# Mutating an antibody Fv against a bacterial DUF4313 domain-containing protein

Target, a bacterial DUF4313 domain-containing protein: MKTFSIPFYKDMEFAFTTDTYAINGNTCIGIWCKEGDYIEPFANLTVNLDLPLIKNTAFIDVNNLDKRLISYLEKNGFIKCLKVTRRSGYVTYPLYRLELNKIKEYKF

Starting Fv, numbered sequentially along each chain: VH: QVQLQQSGAELSKPGASVKMSCKASGYRAELAYIHWIKQRPGQGLEWIGYIIILFGNTEYNQNFKDKATLTADKSSSTAYMELSSLTSEDSAVYYCARQRNGALYWGQGTTLTVSS VL: DIQLTQSPSSLAVSAGDNVTMSCKSSQSLYESVVKADLLAWYQQKPGQSPKLLIYWASRRDSGVPDRFTGSGSGTDFTLTISRVQVEDLAIYYCHQNKNGVTFGGGTKLEIK

Structure prediction before any mutation:
Amino acid sequence: MKTFSIPFYKDMEFAFTTDTYAINGNTCIGIWCKEGDYIEPFANLTVNLDLPLIKNTAFIDVNNLDKRLISYLEKNGFIKCLKVTRRSGYVTYPLYRLELNKIKEYKF
Amino acid sequence: QVQLQQSGAELSKPGASVKMSCKASGYRAELAYIHWIKQRPGQGLEWIGYIIILFGNTEYNQNFKDKATLTADKSSSTAYMELSSLTSEDSAVYYCARQRNGALYWGQGTTLTVSS
Amino acid sequence: DIQLTQSPSSLAVSAGDNVTMSCKSSQSLYESVVKADLLAWYQQKPGQSPKLLIYWASRRDSGVPDRFTGSGSGTDFTLTISRVQVEDLAIYYCHQNKNGVTFGGGTKLEIK
Repeated sequence: MKTFSIPFYKDMEFAFTTDTYAINGNTCIGIWCKEGDYIEPFANLTVNLDLPLIKNTAFIDVNNLDKRLISYLEKNGFIKCLKVTRRSGYVTYPLYRLELNKIKEYKF
Repeated sequence: QVQLQQSGAELSKPGASVKMSCKASGYRAELAYIHWIKQRPGQGLEWIGYIIILFGNTEYNQNFKDKATLTADKSSSTAYMELSSLTSEDSAVYYCARQRNGALYWGQGTTLTVSS
Repeated sequence: DIQLTQSPSSLAVSAGDNVTMSCKSSQSLYESVVKADLLAWYQQKPGQSPKLLIYWASRRDSGVPDRFTGSGSGTDFTLTISRVQVEDLAIYYCHQNKNGVTFGGGTKLEIK
């Protein structure tokens, strides 16, 4: 079981949860943090649109997440931008490949 | 750790709106999940919703979706709740609370009185 | 939606008694990330804000006397107060944070 740290969130450890969205079975990735004795949900990495996806891809919630977090995850080999987007309402979501085997190694 | 300071008591008329505040202070206050809870006199606790100050994400109790609007100012680590179309049923103490390990640490409460 | 049912709704005891109150959940409150049930207990004295007593079903918050004990798992939870004291006069609420947030209806404790 591994955790990762992010330089701009000092003194915090991070891990993932992997699940599926009930409505369409798309992959759902959550991020949790630990700081001392506190363990909290931190962010939802993925967003679910009304479009079935293959298991190792997901739309990433770039509009609600710290862009430095997304860049860190990409630089460290957890996700890779596929340079494909989808509009949903007023928001455009980028599609990413998920390195699921690596992501699943990181649990509290 | 993080302390919560709520705005003062409010006296409002039916049909008006009111906006109350909850300032979080302390280490990493901007990461706080701030919950809002209603308690009418002599009654139990009703969850209204939460907001994550840093990200602005909200979740609402369905019963409050048309009544309450949660916002935040991340630079001041302050959460706000606006209550609209006030009625006498909105007269209550409103608490904000910071989530830690799934549990809540409560502010002092803001009393709202709605009278004609 | 997860419902919490507290019982009894009220009780009156003498100082020094032990008391037990129940909180039952309509669904399991277990969270695998923390390996604990997301169930908390609060004390609300007259005119005051609720105060956290117990988190994760059985962990006392800092400064809470050891006469307050949380127990149970899954759907059935208990708060026990040993050697009840006059200052324990309050309403006690359970609370879940597994799926949304729900409070129990409260148990009012009076001291004779």

All the structures and binding outcomes here come from a model, and none has been measured.

## 1. VL p.Val34Ile

We begin in CDR-L1, where VL Val34 rests against target Ile39, and try isoleucine. Predicted affinity is essentially unchanged. The longer side chain also reaches target Trp32, but that brings no evident gain, so we keep the starting design as the parent.

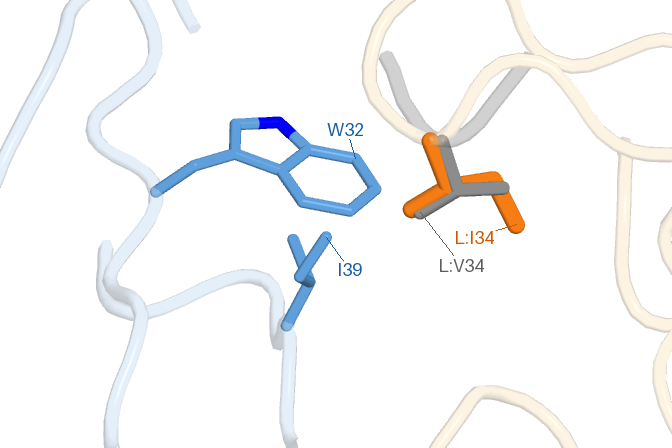
VL p.Val34Ile beside target Trp32 and Ile39, with the old side chain gray, the new one orange and target residues blue. Only one of the repeated predictions is pictured each time, with dashes for its possible hydrogen bonds; the text follows the consensus of the predictions, so the two can differ.

## 2. VL p.Glu31Leu

Nearby, VL Glu31 lies against target Trp32. With leucine there, predicted affinity stays about level. Leucine keeps the contact, and VL Val33 picks up target Thr17. The charge therefore seems dispensable, though the parent keeps its glutamate.

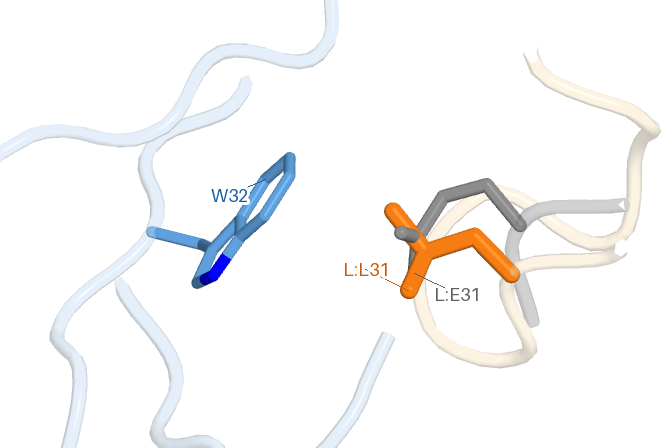
VL p.Glu31Leu with target Trp32.

## 3. VH p.Tyr27Ile + p.Arg100Glu + p.Asn101Arg

In CDR-H1, VH Tyr27 contacts target Glu35. In CDR-H3, VH Arg100 forms a salt bridge with target Glu40, VH Asn101 hydrogen-bonds to target Asp37, Ile39 and Glu40, and both touch target Tyr38.

Replacing all three is expected to reduce affinity, and the model cannot place the complex reliably. A glutamate facing target Glu40 could be repelled, but we cannot single out one mutation. The parent stands.

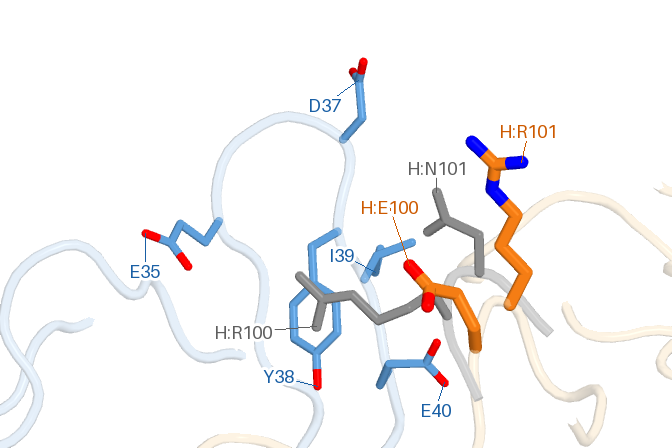
VH p.Arg100Glu + p.Asn101Arg with target Glu35 and Asp37 through Glu40.

## 4. VH p.Phe55Tyr

In CDR-H2, VH Phe55 sits against target Phe42, and this variant adds a hydroxyl to its ring. Predicted affinity hardly moves. The aromatic contact survives, so this parent appears to accommodate either ring. We stay with phenylalanine.

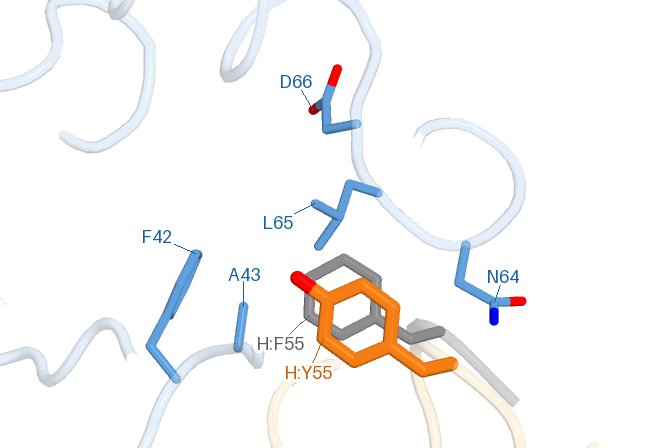
VH p.Phe55Tyr with target Phe42, Ala43 and Asn64 through Asp66.

## 5. VH p.Tyr27Lys

Now we change VH Tyr27 alone, the residue leaning on target Glu35. Lysine is expected to enhance affinity. It forms salt bridges with Glu35 and with Asp11 in a target loop, and pairing with both acids at once probably explains the gain. This becomes the parent.

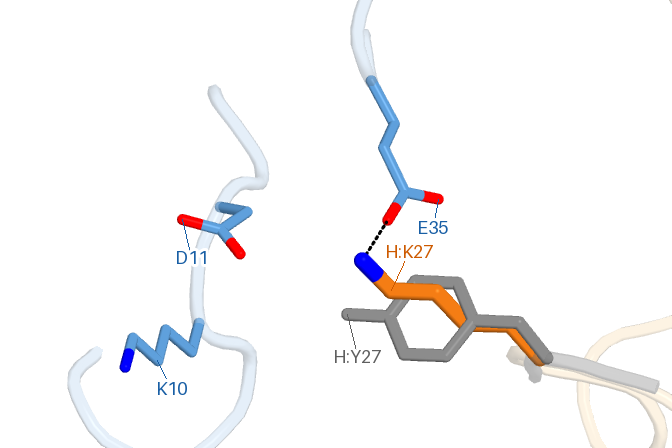
VH p.Tyr27Lys with target Lys10, Asp11 and Glu35.

## 6. VL p.Trp56Ser

VL Trp56, in CDR-L2, only grazes target Asp37 and Ile39. When we shrink it to serine, predicted affinity decreases.

Serine makes no lasting contact, and hydrogen bonds to the target backbone vanish elsewhere: VH Tyr33 loses Pro41, and VH Asn101 loses Asp37 and Ile39. The large ring may brace the neighbouring loops, so a residue can matter while contributing little direct contact. Tryptophan stays.

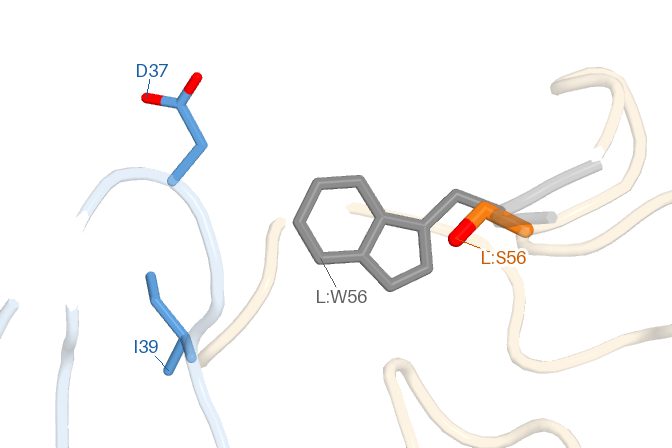
VL p.Trp56Ser with target Asp37 and Ile39.

## 7. VH p.Gly102Arg

VH Gly102, in CDR-H3, just brushes target Glu40. What does arginine do here? Predicted affinity is much lower. It reaches target Pro41 but forms no salt bridge with Glu40. Plausibly, an unpaired charge is costly in this largely nonpolar spot. We discard the variant.

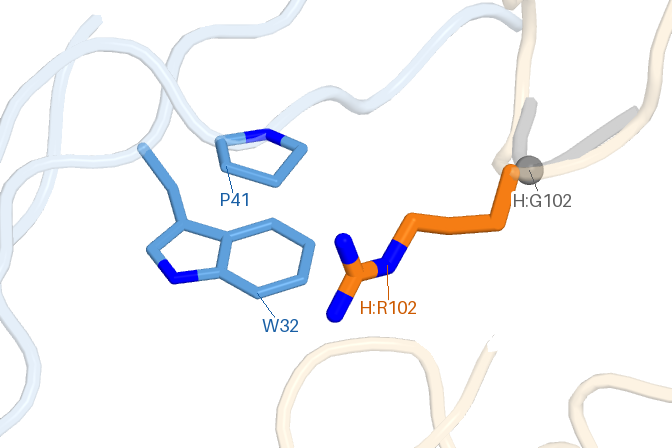
VH p.Gly102Arg with target Trp32 and Pro41.

## 8. VH p.Leu54Phe

Back in CDR-H2, VH Leu54 has marginal contact with target Tyr9. Substituting phenylalanine leaves predicted affinity about the same. The ring settles against target Asp66, a charged partner that probably offers it little, and the parent is unchanged.

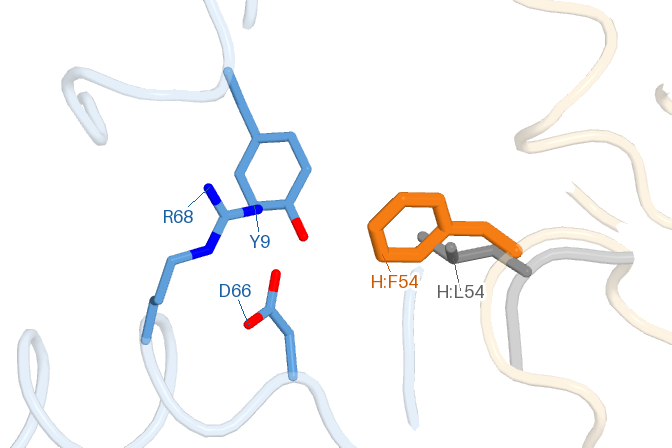
VH p.Leu54Phe with target Tyr9, Asp66 and Arg68.

## 9. VH p.Arg28Asn + p.Ile52Arg + p.Gly102Leu

This variant spans all three VH loops. VH Arg28 hydrogen-bonds to the backbone of target Lys10, touches target Met12 and forms a salt bridge with target Glu35. VH Ile52 has no persistent contact, and VH Gly102 skims target Glu40. With asparagine, arginine and leucine in their places, predicted affinity increases, and we have a new parent.

VH Asn28 keeps the Lys10 bond and hydrogen-bonds to Glu35. VH Arg52 lies against target Phe42 and bonds to its backbone. VH Leu102 nestles against target Trp32 and Pro41, a nonpolar surface that likely suits it better than it suited arginine.

Meanwhile, the salt bridge to target Glu35 passes from VH Lys27 to VH Arg100. VH Asn57 loses touch with target Asn64, and VH Asn101 loses its bond to target Asp37. The credit belongs to the combination, since no variant isolates these mutations.

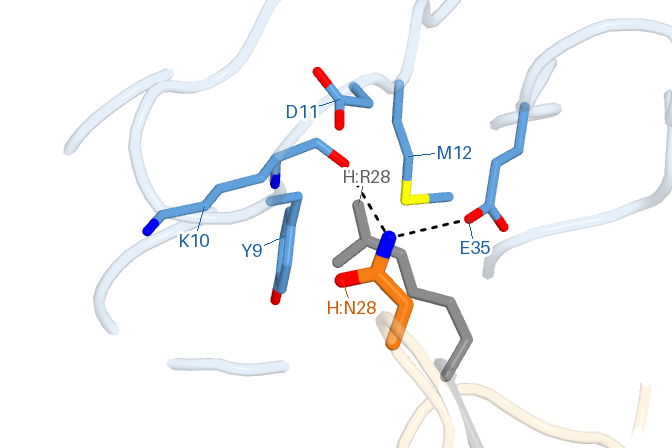
VH p.Arg28Asn with target Tyr9 through Met12 and Glu35.

## 10. VH p.Leu54Arg

VH Leu54 still only skirts target Tyr9, and we now try arginine. There is no appreciable change in predicted affinity, although the new charge lies near Arg68 in a target helix. Perhaps this position is exposed enough for water to screen the repulsion. Leucine remains.

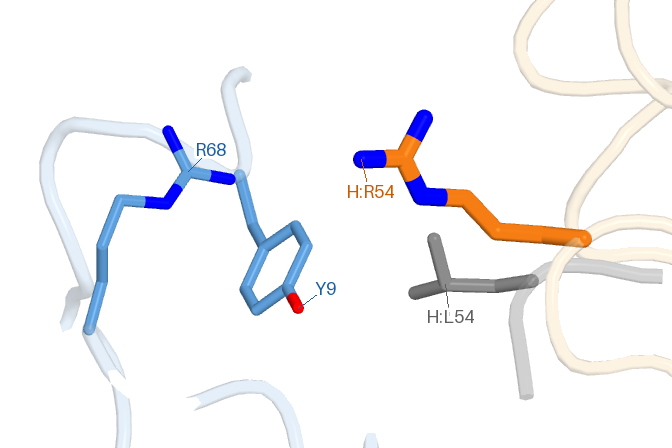
VH p.Leu54Arg with target Tyr9 and Arg68.

## 11. VH p.Asn101Thr + p.Leu102Ile + VL p.Lys35Leu

VH Asn101 touches target Tyr38, bonds to the backbone of target Ile39 and uses its own backbone to bond to target Glu40. VH Leu102 covers target Trp32 and Pro41, while VL Lys35 grazes target Phe108. Changing them to threonine, isoleucine and leucine is expected to reduce affinity sharply.

VH Thr101 loses the Ile39 bond but keeps the rest, VH Ile102 retains its partners, and VL Leu35 makes no stable contact. VH Tyr33 shifts its hydrogen bond from the backbone of target Pro41 to that of Phe42. The missing Ile39 bond is a suspect, as is strain from adjacent beta-branched residues, but the causes are entangled. We keep the parent.

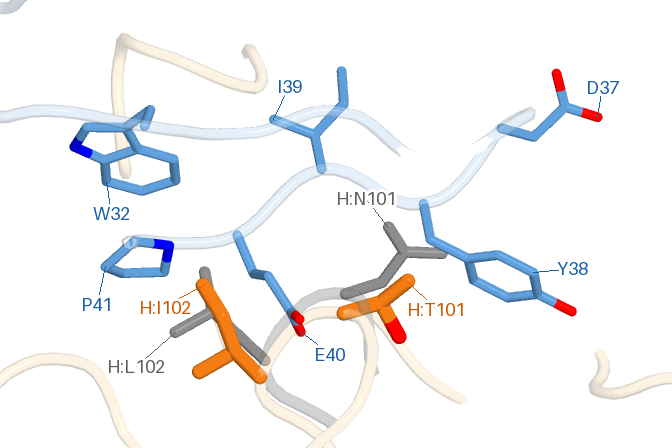
VH p.Asn101Thr + p.Leu102Ile with target Trp32 and Asp37 through Pro41.

## 12. VH p.Tyr105Thr

At the end of CDR-H3, VH Tyr105 makes glancing contact with target Tyr38. Threonine gives a similar predicted affinity. The contact disappears, which suggests it was worth little, and the parent carries on unchanged.

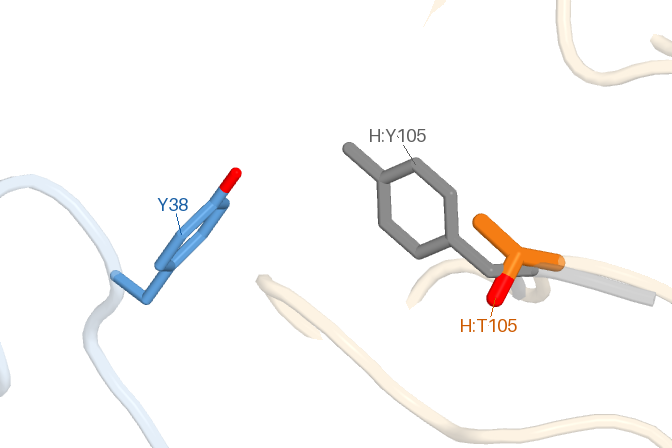
VH p.Tyr105Thr with target Tyr38.

## 13. VL p.Glu31Val

We return to VL Glu31, against target Trp32, this time with valine. Predicted affinity is lower, so glutamate stays.

Valine fails to hold Trp32. VL Val34 gains that contact and VL Val33 reaches target Thr17, but VH Phe55 loses target Phe42. Since leucine was tolerated in the starting design, the problem is probably valine's shorter reach.

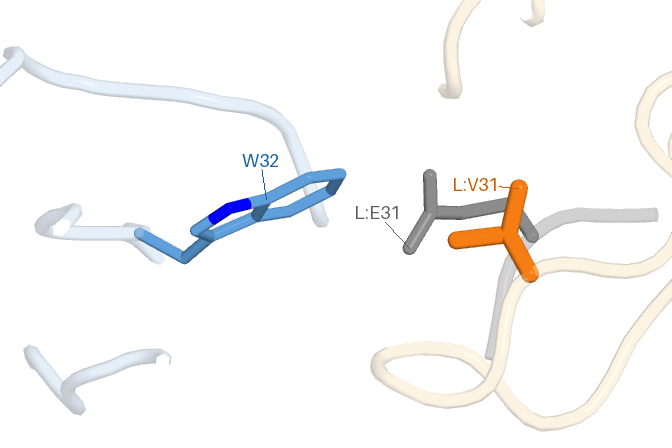
VL p.Glu31Val with target Trp32.

## 14. VH p.Asn101Pro

Here we change only VH Asn101, which touches target Tyr38 and bonds to target Ile39 and Glu40. With proline, predicted affinity decreases steeply.

The Tyr38 contact remains, but the hydrogen bonds go: proline has neither a side-chain amide nor a backbone NH to offer this target strand, which likely explains the drop. VH Tyr33 again switches from target Pro41 to Phe42, and VH Asn57 regains target Asn64, without making up the loss. We retain asparagine.

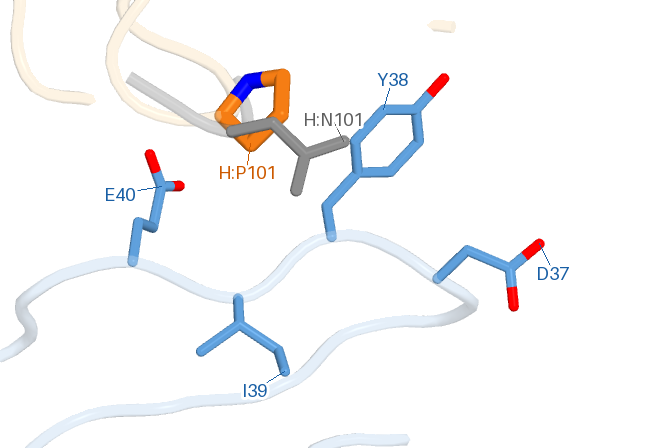
VH p.Asn101Pro with target Asp37 through Glu40.

## 15. VH p.Tyr33Leu

In CDR-H1, VH Tyr33 hydrogen-bonds to the backbone of target Pro41. We replace it with leucine, and predicted affinity is higher.

Leucine itself makes no sustained contact. Instead, VH Arg52 takes over the Pro41 bond, VH Asn57 meets target Asn64, and VH Arg100 regains its salt bridge with target Glu40. Removing the bulky ring probably lets these neighbours settle into place. This variant is now the parent.

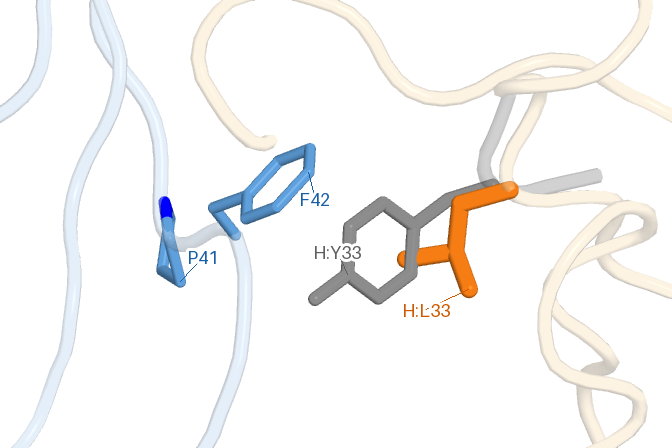
VH p.Tyr33Leu with target Pro41 and Phe42.

## 16. VH p.Arg100Ser

VH Arg100 now forms salt bridges with target Glu35 and Glu40 and lies along target Tyr38. Serine is expected to reduce affinity.

It scarcely reaches Tyr38 and Glu40. VH Gln99 gains a hydrogen bond to Glu40, but VH Asn101 loses its own. This acidic patch seems to need a long, positive side chain, so arginine stays.

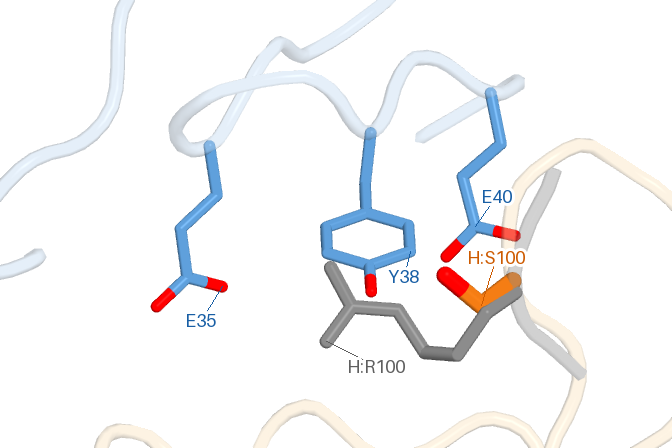
VH p.Arg100Ser with target Glu35, Tyr38 and Glu40.

## 17. VH p.Phe55Tyr

We revisit VH Phe55, which in this parent contacts target Phe42, Leu65 and Asp66. This time tyrosine makes predicted affinity decrease.

It keeps Leu65 and Asp66 but loses Phe42, while VH Leu54 gains target Tyr9. The ring may now sit too snugly to accept a hydroxyl, which would explain why a once neutral mutation carries a cost. We keep phenylalanine.

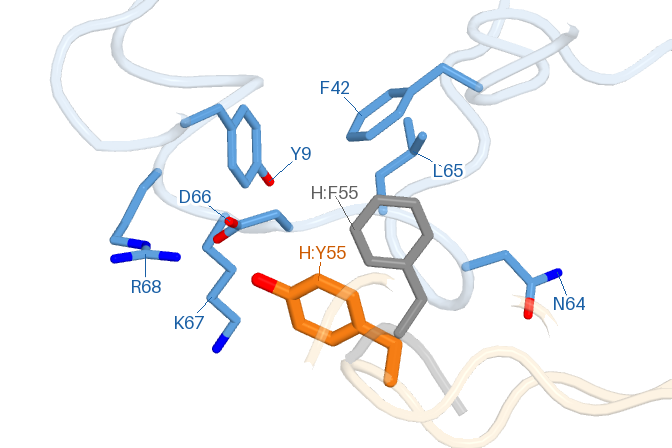
VH p.Phe55Tyr with target Tyr9, Phe42 and Asn64 through Arg68.

## 18. VH p.Lys27Tyr

VH Lys27 lies against target Asp11 and forms a salt bridge with it. Restoring tyrosine leaves predicted affinity roughly where it was. Tyrosine touches and hydrogen-bonds to Asp11. Lysine's earlier advantage may have depended on also reaching target Glu35, which it no longer does. The parent stands.

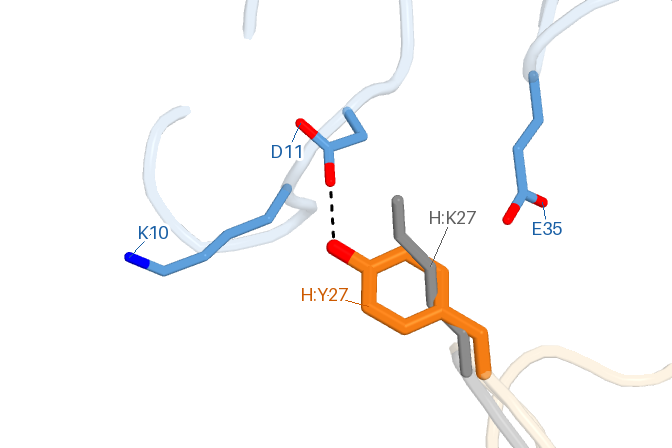
VH p.Lys27Tyr with target Lys10, Asp11 and Glu35.

## What this target wants from a binder

The best design is variant 15, carrying VH p.Tyr27Lys + p.Arg28Asn + p.Tyr33Leu + p.Ile52Arg + p.Gly102Leu. Its predicted affinity is much higher than the starting design's, and its interface is modelled with confidence.

Final Fv: VH: QVQLQQSGAELSKPGASVKMSCKASGKNAELALIHWIKQRPGQGLEWIGYIRILFGNTEYNQNFKDKATLTADKSSSTAYMELSSLTSEDSAVYYCARQRNLALYWGQGTTLTVSS VL: DIQLTQSPSSLAVSAGDNVTMSCKSSQSLYESVVKADLLAWYQQKPGQSPKLLIYWASRRDSGVPDRFTGSGSGTDFTLTISRVQVEDLAIYYCHQNKNGVTFGGGTKLEIK

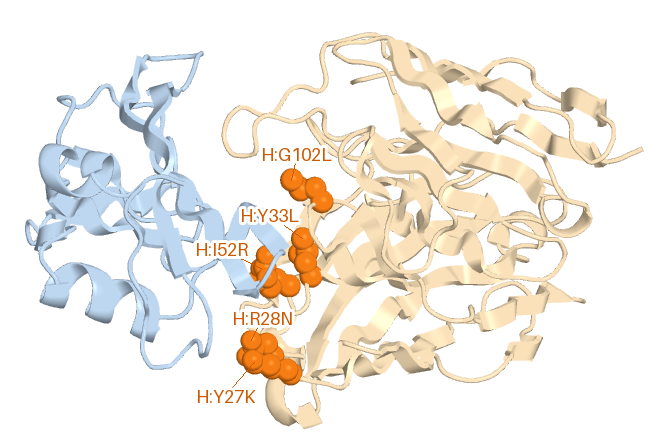
The final complex, with the target pale blue, the binder pale orange and side chains that differ from the start as orange spheres.

The predictions favor a binder that grips the target strand from Tyr38 to Phe42. VH Arg100 pairs with target Glu35 and Glu40, VH Asn101 bonds to target Ile39 and Glu40, and VH Arg52 bonds to the backbone of target Pro41 and Phe42, apparently helped by leucine at VH 33. Alongside, VH Asn28 engages target Lys10 and Glu35, and either lysine or tyrosine at VH 27 serves target Asp11.

For the nonpolar surfaces, they favor VH Leu102 against target Trp32 and Pro41, with VH Leu31 and Phe55 around target Phe42. VL 31 needs enough length to reach target Trp32, while VL Val33 and Val34 cover Trp32 and Ile39. VH 54 and 105 look permissive.

They argue against shrinking VH Arg100 or VL Trp56, against valine at VL 31 and, in the final setting, against tyrosine at VH 55. Above all, they disfavor proline at VH 101 and arginine at VH 102.